# An antibody Fv against bacterial arsenate reductase

The target is a bacterial protein annotated as an arsenate reductase. Its binding site combines a helix, neighbouring strands and loops, and is approached here by an antibody Fv.

Target sequence: MLTVYGISNCDTIKKTLNWLKSNQMEFLFHDYKKQGVSRETIENWLSQTDWTTLVNKAGTTFKALSDEQKAAIVDSQSALELMLEKPSLIKRPVIENSGKIVKIGWKPEGL

Starting Fv: VH: EVQLQQSGPELVKPGASVKVSCKASGYNIDDSVIYWVKQNHGESLEWIAYILPPFDSSFYNQKFQGKATVTLDKSSSTAFMHLNSLTSEDSAVYYCARGKDSLDFWGQGTLVTVSA VL: QAVVTQESALTTSPGETVTLTCRSSTGAVMESNGVNWVQEKPDHLFSGLIGVSNKRAPGVPARFSGSLTGDKAVLTITGAQTEDEAIYFCALVYKNHRVFGGGTKLTVL

Predicted starting complex, target first:
Amino acid sequence: MLTVYGISNCDTIKKTLNWLKSNQMEFLFHDYKKQGVSRETIENWLSQTDWTTLVNKAGTTFKALSDEQKAAIVDSQSALELMLEKPSLIKRPVIENSGKIVKIGWKPEGL
Amino acid sequence: EVQLQQSGPELVKPGASVKVSCKASGYNIDDSVIYWVKQNHGESLEWIAYILPPFDSSFYNQKFQGKATVTLDKSSSTAFMHLNSLTSEDSAVYYCARGKDSLDFWGQGTLVTVSA
Amino acid sequence: QAVVTQESALTTSPGETVTLTCRSSTGAVMESNGVNWVQEKPDHLFSGLIGVSNKRAPGVPARFSGSLTGDKAVLTITGAQTEDEAIYFCALVYKNHRVFGGGTKLTVL
Repeated sequence: MLTVYGISNCDTIKKTLNWLKSNQMEFLFHDYKKQGVSRETIENWLSQTDWTTLVNKAGTTFKALSDEQKAAIVDSQSALELMLEKPSLIKRPVIENSGKIVKIGWKPEGL
Repeated sequence: EVQLQQSGPELVKPGASVKVSCKASGYNIDDSVIYWVKQNHGESLEWIAYILPPFDSSFYNQKFQGKATVTLDKSSSTAFMHLNSLTSEDSAVYYCARGKDSLDFWGQGTLVTVSA
Repeated sequence: QAVVTQESALTTSPGETVTLTCRSSTGAVMESNGVNWVQEKPDHLFSGLIGVSNKRAPGVPARFSGSLTGDKAVLTITGAQTEDEAIYFCALVYKNHRVFGGGTKLTVL
């Protein structure tokens, strides 16, 4: 089962979901803002990829962090705690198939 | 014109491996799921695997897990299927097809013959 | 495992209407099963005929139509022609897993 994690009003997420629908792919959608993200989910991702791959340093949420907050993010554990507190820091989409990461951060063709 | 051009027939010995290619043209390869299908001796079709091109991801029919590995080279718009440890039961015609609303376009097929 | 069942062979004549059926072992065939009909002509020439929501693929003659009737999917050829002699496969989707039927060999005499 494919699961897409992201934010429903994001253009990239809309395009991702539309691509899956137009190709007759069944999926679940998990909205970071409406549902949050569990510690177990983020821990599962960190077992498969580096925390620097998950954190969206280019987004407004990261840029709004203080210098002290940015300096505190030094390993997977500190990144985990921040992502739990501020799920908007997580790259979108994160796509998994039955717990396995399929893709992190993707822009559809046609920008 | 949408076209899926497959590599030519393969005659190999048991235990060997084969790599079948499928070059897509006439459309953006990121637009559609790519399927690999086996046509068994005499007619029946089995789904082997599919590729979601935008995500660089491959999914397999459990029956072919460990037998087939599918990949995509976007720079050449070419999908590949690698079959390992071949036996006579792997002798078949193999197809790539694209799937969106329908399985509208198919490759011409690649005959794989495994013979001692 | 889901099994998709089709008639093994049918015979018709030019100008006649013929129907091919596609059944699922899991129950009634529904819109969510993403029914596809594919034609195999001699020398392994595969092409799509009917796709999702029974939409005809581009360039497919109007004599081909798909429907969901009762608990099965149906391909109808209205006014069969000699060039329609082929093998017809249906395919159903179960949670991103595609299953093909055994194919129906249509003879047009």

Binder residues are labelled HC (heavy chain) or LC (light chain), and unlabelled residues belong to the target. Numbering runs sequentially along each chain, not by an antibody scheme. All structures and outcomes here come from computation, not measurement. Each step is compared with the baseline, the best design so far, which changes only when a variant improves on it.

## The HC loops along the helix

The first step makes two substitutions in CDR-H2, HC Leu52 to Trp and HC Ser57 to Phe. The leucine lies against Trp19 and Met25, while the serine only grazes Val102. Put simply, the pair is predicted to make the binder hold much less tightly. No reliable pose emerges. The added rings may crowd the interface, but neither can be blamed individually.

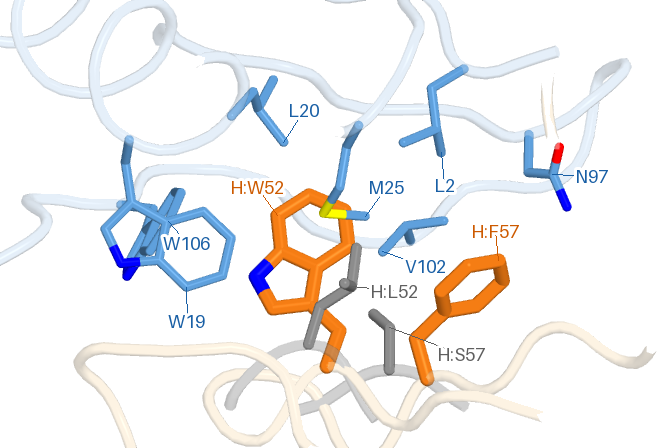
HC Leu52 to Trp and HC Ser57 to Phe near Trp19, Met25 and Val102, with old side chains gray, new ones orange and target residues blue. In every panel, a dashed line is a polar contact in that particular model; the text goes by what most predictions agree on, which may be fewer bonds.

Next comes HC Lys100 to Pro in CDR-H3, where the lysine rests on Ser22. Predicted engagement is reduced relative to the baseline. Proline still meets Ser22 and adds Asn23, so the contacts do not explain the loss. Its ring may restrict the loop unfavorably.

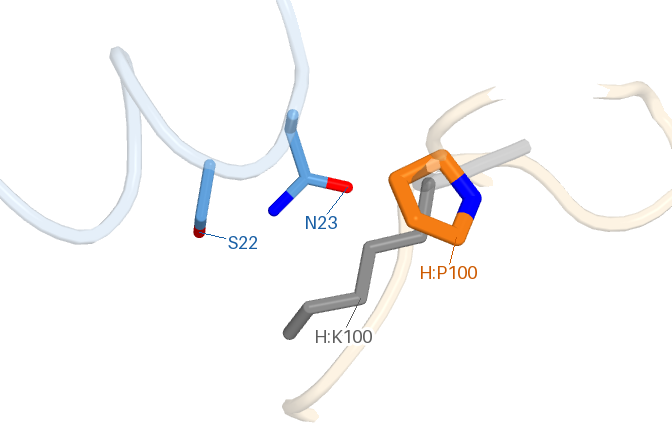
HC Lys100 to Pro beside Ser22 and Asn23.

## The LC side of the interface

LC Val52 to His replaces a CDR-L2 side chain that leans on Gln24. Predicted binding stays flat, and the baseline stands. Histidine keeps that packing and hydrogen-bonds to Gln24 through its backbone. LC Asn36 also bonds to Gln24 and HC Lys100 to Asn23, while HC Phe59 leaves Leu2. Extra hydrogen bonds need not help, perhaps because they replace bonds to water.

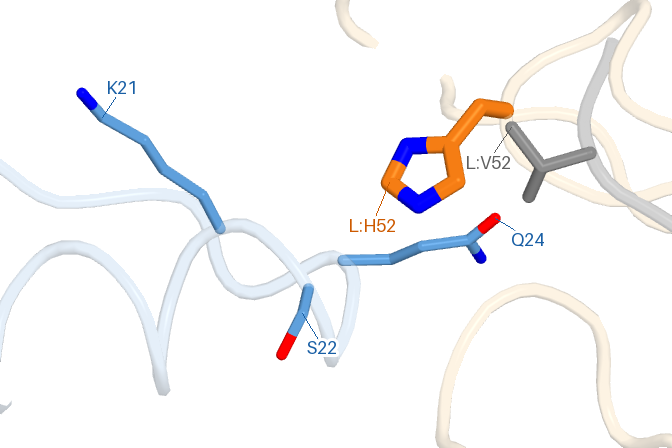
LC Val52 to His near Lys21, Ser22 and Gln24.

In CDR-L3, the substitution is LC Asn96 to His. The asparagine sits against Met25 and Glu26 and hydrogen-bonds to the Glu26 backbone. In the model, this change greatly weakens the binder's grip. The variant has no dependable pose, and I suspect the imidazole cannot reproduce the amide's bonding geometry.

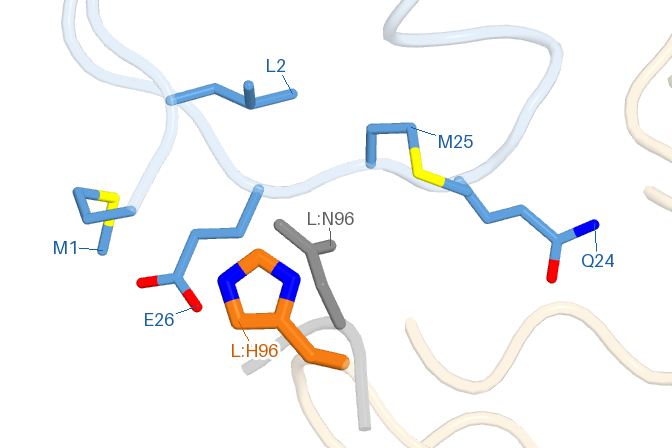
LC Asn96 to His beside Met25 and Glu26.

LC Ser32 to Lys alters a CDR-L1 residue with no steady hold on the target. Predicted engagement improves, and this becomes the baseline. The lysine has no steady contact either, so any effect is presumably indirect, through charge or loop conformation.

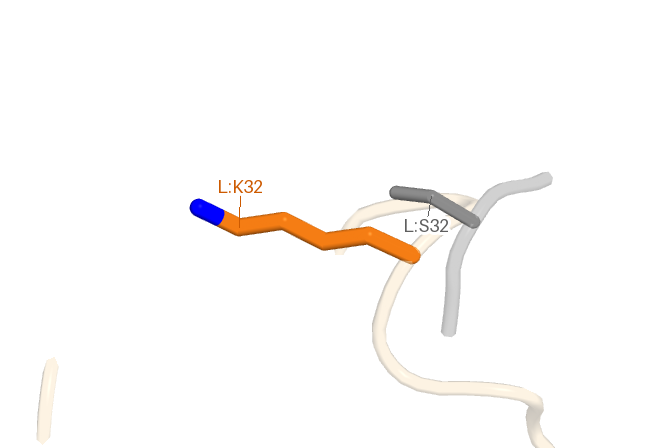
LC Ser32 to Lys, with no target residue close enough to draw.

## The CDR-H2 tip around Trp19

HC Pro53 to Leu removes a ring that rests on Trp19. Predicted binding falls far below the baseline. Leucine finds no stable contact and the pose shifts. Although new contacts appear with Met25, Val102 and Lys103, the CDR-H1 backbone loses hydrogen bonds to Trp19 and Asn23. The proline probably shapes the loop so that its neighbours seat properly.

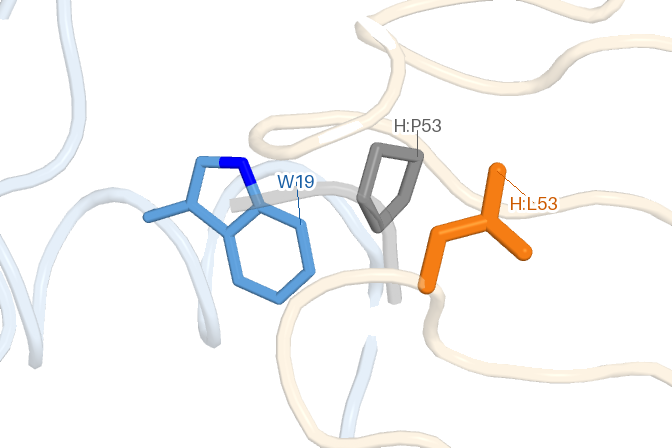
HC Pro53 to Leu next to Trp19.

The adjacent substitution is HC Pro54 to His. This proline touches Trp19 and Trp106, and its backbone bonds to the latter. The computed result is a binder that sticks far less tightly. With no trustworthy pose to inspect, I can only infer that a larger, polar residue disturbs both the turn and its fit against the tryptophans.

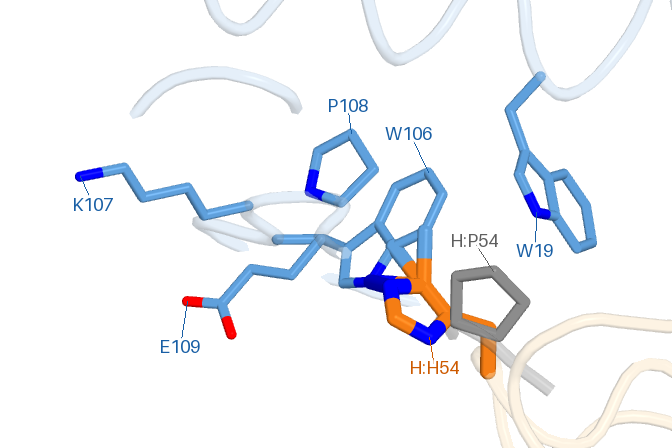
HC Pro54 to His near Trp19, Trp106 and Pro108.

HC Phe55 to Met changes a residue nestled among Thr16, Trp19, Leu20, Ile95, Lys103 and Trp106. Modelled engagement is reduced. Methionine reaches most of the same pocket, trading Thr16 for Val102, while HC Lys100 loses the packing on Asn23 that it has in this baseline. A flexible chain probably fills this largely hydrophobic hollow less well than a flat, rigid ring.

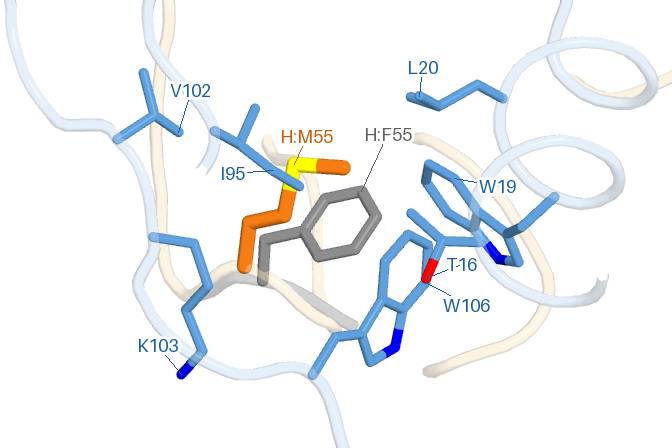
HC Phe55 to Met among Thr16, Trp19, Leu20, Ile95 and Trp106.

## The Met25 loop and the flanks of the site

LC Asn96 to Gln adds a methylene to the amide that contacts Met25 and bonds to the Glu26 backbone. Predicted binding drops sharply. Glutamine keeps the bond, and LC Lys95 joins it at Glu26, but the Met25 contact goes. HC Asp31 loses its bond to Asn23, and HC Val33 and HC Pro53 leave Trp19. Keeping the same bond with a longer arm may displace the Fv.

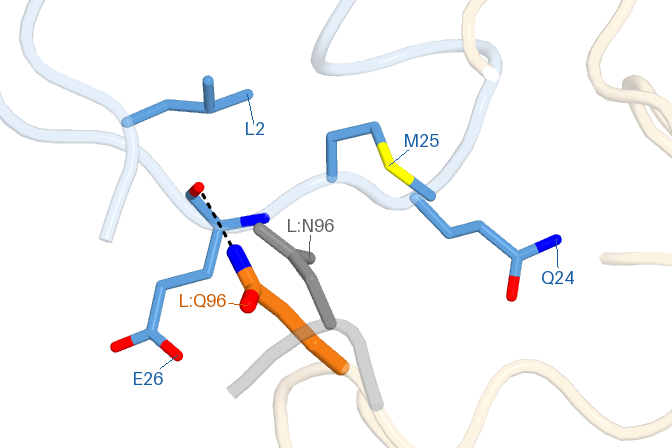
LC Asn96 to Gln beside Met25 and Glu26.

The next step pairs HC Asp30 to Asn with HC Ser57 to Leu. The CDR-H1 aspartate bonds to Trp19 through its backbone and lies near Glu109, while the serine just brushes Val102. Put simply, the pair is predicted to tighten binding, and both substitutions enter the baseline.

Asparagine preserves the backbone bond without a negative charge beside Glu109, and leucine settles against Val102 and Lys103. HC Pro54 gains Leu111 and HC Phe55 gains a backbone bond to Lys103, although HC Pro54 loses its Trp106 bond and HC Phe59 leaves Val102. Relieved repulsion and added nonpolar packing are both plausible causes, and this step cannot separate them.

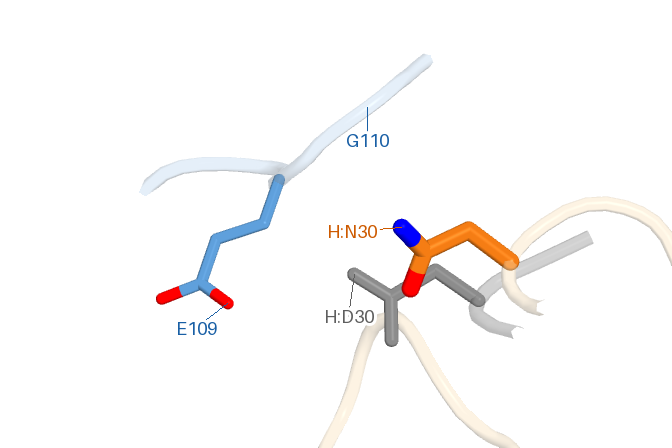
HC Asp30 to Asn near Glu109 and Gly110.

HC Tyr50 to Arg replaces a CDR-H2 ring lying against Met25. Predicted engagement is greatly reduced. Arginine still touches Met25, as HC Phe59 now does, but the bonds from HC Asp31 to Asn23 and HC Phe55 to Lys103 disappear, along with HC Val33's packing on Trp19. A charged guanidinium is probably a poor cover for methionine.

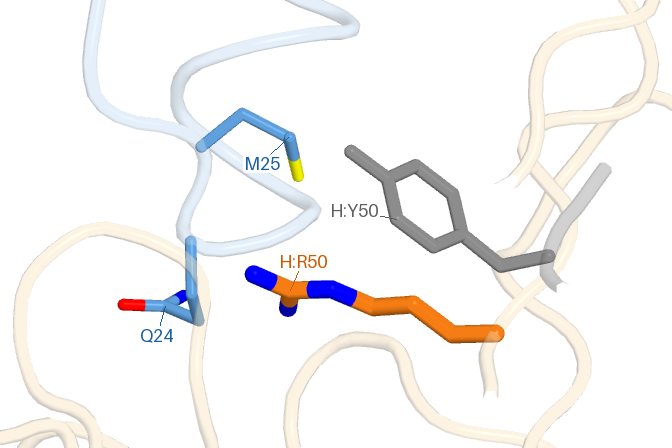
HC Tyr50 to Arg near Gln24 and Met25.

LC Val52 to His now returns alongside LC Asn96 to Tyr, changing the residues that meet Gln24 and Met25–Glu26, respectively. Predicted binding is level with the baseline, so neither is kept. Histidine touches Ser22 and Gln24 and bonds to the Ser22 backbone. Tyrosine reaches Met1, Leu2 and Glu26, bonding to the backbones of Leu2 and Glu26. CDR-H2 gains contacts at Asn97 and Lys103, while the HC loses some at Trp19 and Asn23. Gains may offset losses, and size alone evidently does not exclude a residue from LC position 96.

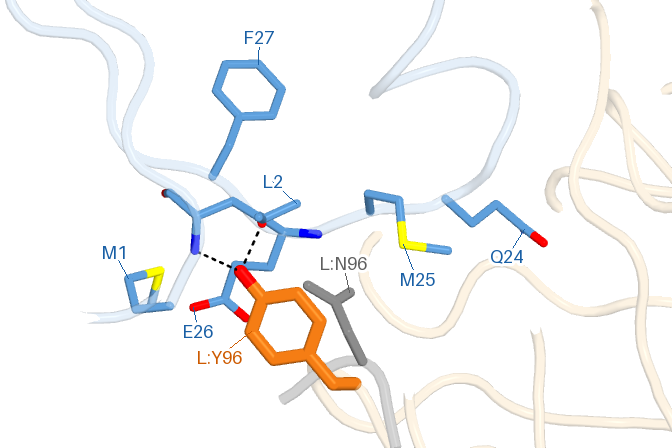
LC Asn96 to Tyr among Met1, Leu2, Met25 and Glu26.

## CDR-H2 and CDR-L3 across the site

HC Phe59 to Lys puts a charge where a ring covers Leu2 and Asn97. The binder is predicted to hold much more weakly. No convincing pose remains, plausibly because lysine cannot supply a broad nonpolar face against Leu2.

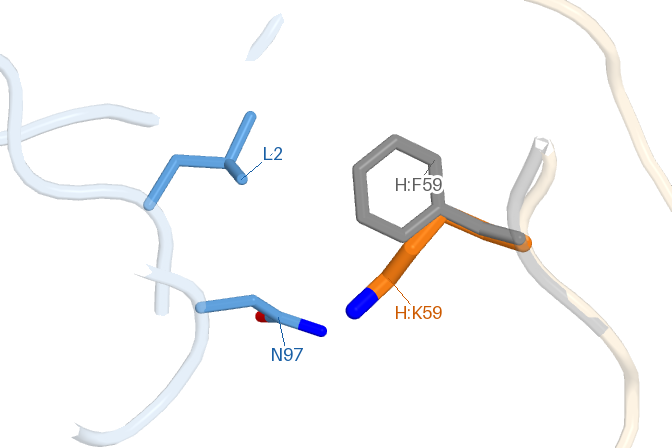
HC Phe59 to Lys near Leu2 and Asn97, with the variant laid onto the earlier design's pose.

HC Pro53 to Trp and LC Asn96 to Leu together replace the proline on Trp19 and the amide at Met25 and Glu26. Computed engagement falls far short of the baseline. Neither new residue makes steady contact, and the pose moves, with CDR-H1 giving up its Asn23 bonds and forming others to Glu109. Either substitution could be responsible, since one removes a loop constraint and the other a hydrogen-bonding side chain.

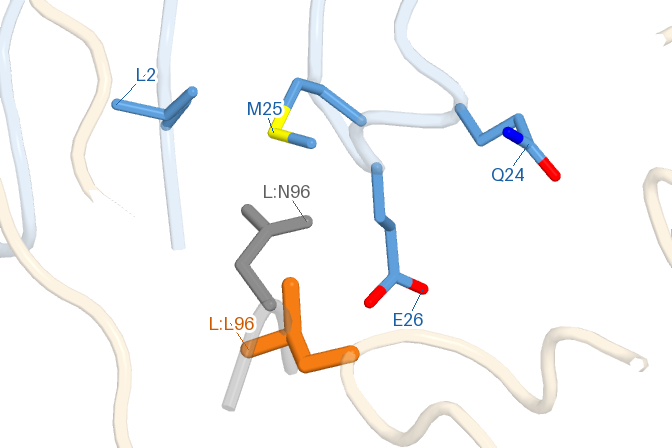
LC Asn96 to Leu near Met25 and Glu26.

HC Leu52 to Ile swaps the side chain bridging Trp19 and Met25 for its isomer. Predicted binding is down steeply. Isoleucine retains Trp19 but misses Met25. Branching closer to the backbone probably puts its bulk in the wrong place, suggesting that shape matters here as well as hydrophobicity.

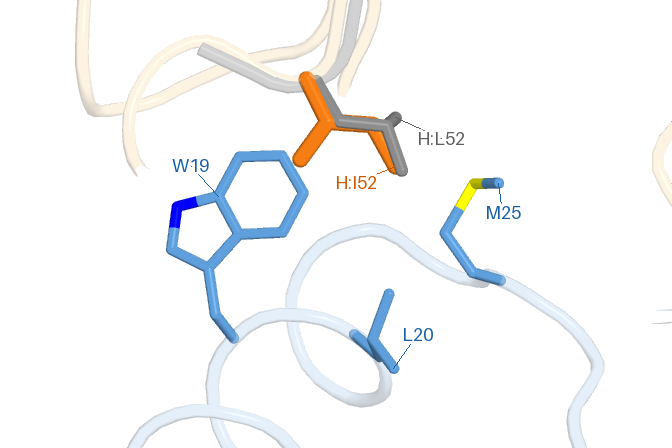
HC Leu52 to Ile near Trp19, Leu20 and Met25.

LC Asn96 to Gln is tried on the updated baseline, where asparagine still contacts Met25 and Glu26. The prediction is again for a much looser hold. Glutamine keeps the bond to the Glu26 backbone but packs against neither residue. HC Pro54 exchanges Leu111 for a bond to Trp106, and the bonds from HC Asp31 to Asn23 and HC Phe55 to Lys103 are lost. The longer amide again seems to unsettle the wider fit.

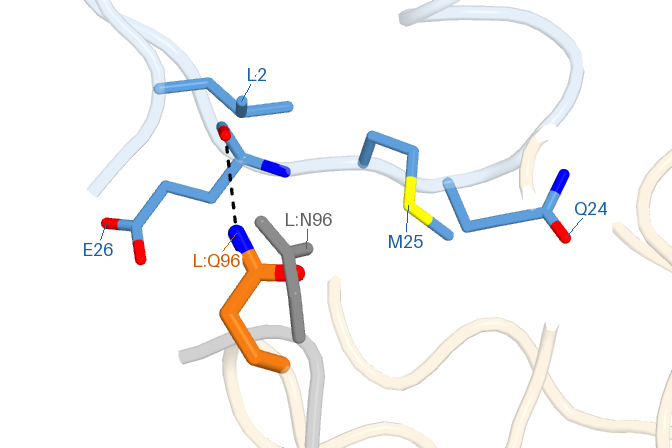
LC Asn96 to Gln near Gln24, Met25 and Glu26.

HC Phe55 to Met is also revisited. The ring now touches Thr16, Trp19 and Trp106, and the residue's backbone bonds to Lys103. Predicted engagement is reduced, this time by a wide margin. Methionine contacts Trp19, Leu20, Ile95 and Trp106, but loses Thr16 and the Lys103 bond. Both comparisons suggest that the ring's shape and reach toward Thr16 matter.

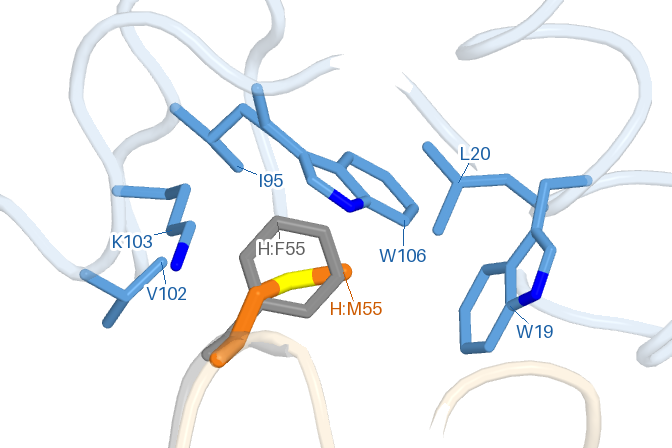
HC Phe55 to Met among Trp19, Leu20, Ile95 and Trp106, with the old binder laid onto the new pose.

LC His97 to Arg changes a CDR-L3 residue without a steady target contact. Predicted binding is up, and the substitution is carried forward. Arginine also lacks a steady contact, though HC Pro54 regains its backbone bond to Trp106. The contacts do not show how these changes are linked.

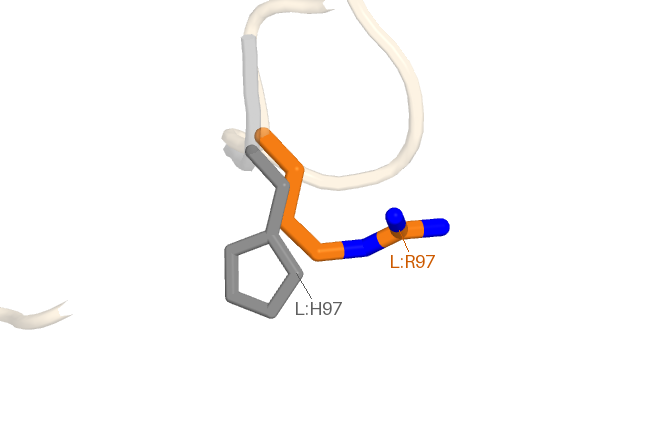
LC His97 to Arg, with no target residue near enough to show.

## The assembled interface

The best design carries HC Asp30 to Asn, HC Ser57 to Leu, LC Ser32 to Lys and LC His97 to Arg. It is predicted to bind far better than the starting Fv, with a confidently modelled interface.

Final Fv: VH: EVQLQQSGPELVKPGASVKVSCKASGYNINDSVIYWVKQNHGESLEWIAYILPPFDLSFYNQKFQGKATVTLDKSSSTAFMHLNSLTSEDSAVYYCARGKDSLDFWGQGTLVTVSA VL: QAVVTQESALTTSPGETVTLTCRSSTGAVMEKNGVNWVQEKPDHLFSGLIGVSNKRAPGVPARFSGSLTGDKAVLTITGAQTEDEAIYFCALVYKNRRVFGGGTKLTVL

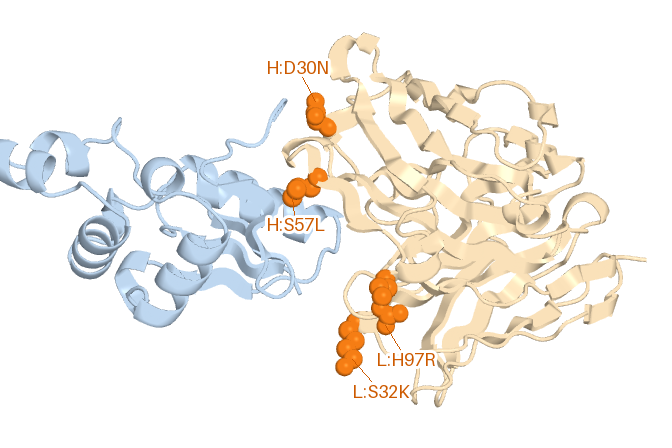
The final complex, with the target pale blue, the binder pale orange and side chains that differ from the start as orange spheres.

The predictions favor a closely fitted, nonpolar CDR-H2 around Trp19 and Met25. That means an aromatic HC Tyr50, the particular branching of HC Leu52, the rigid HC Pro53 and HC Pro54, and the ring of HC Phe55 against Thr16 and Trp19. HC Phe59 covers Leu2 and Asn97.

Polar contacts surround this core. The CDR-H1 backbone bonds to Trp19 and Asn23, HC Lys100 rests on Ser22 and Asn23, HC Asp101 bonds to Gln24, and HC Lys74 forms a salt bridge with Glu109. The short amide of LC Asn96 suits Met25 and the Glu26 backbone, and only tyrosine, in a paired change, matches it in the model.

At the margins, the predictions favor neutral HC Asn30 near Glu109 together with HC Leu57 on Val102 and Lys103. They also favor basic residues at LC positions 32 and 97, for reasons the contacts leave open. They argue against replacing the CDR-H2 prolines, adding proline at HC position 100, putting positive charges against Met25 or Leu2, and assuming that a conservative substitution will preserve the fit.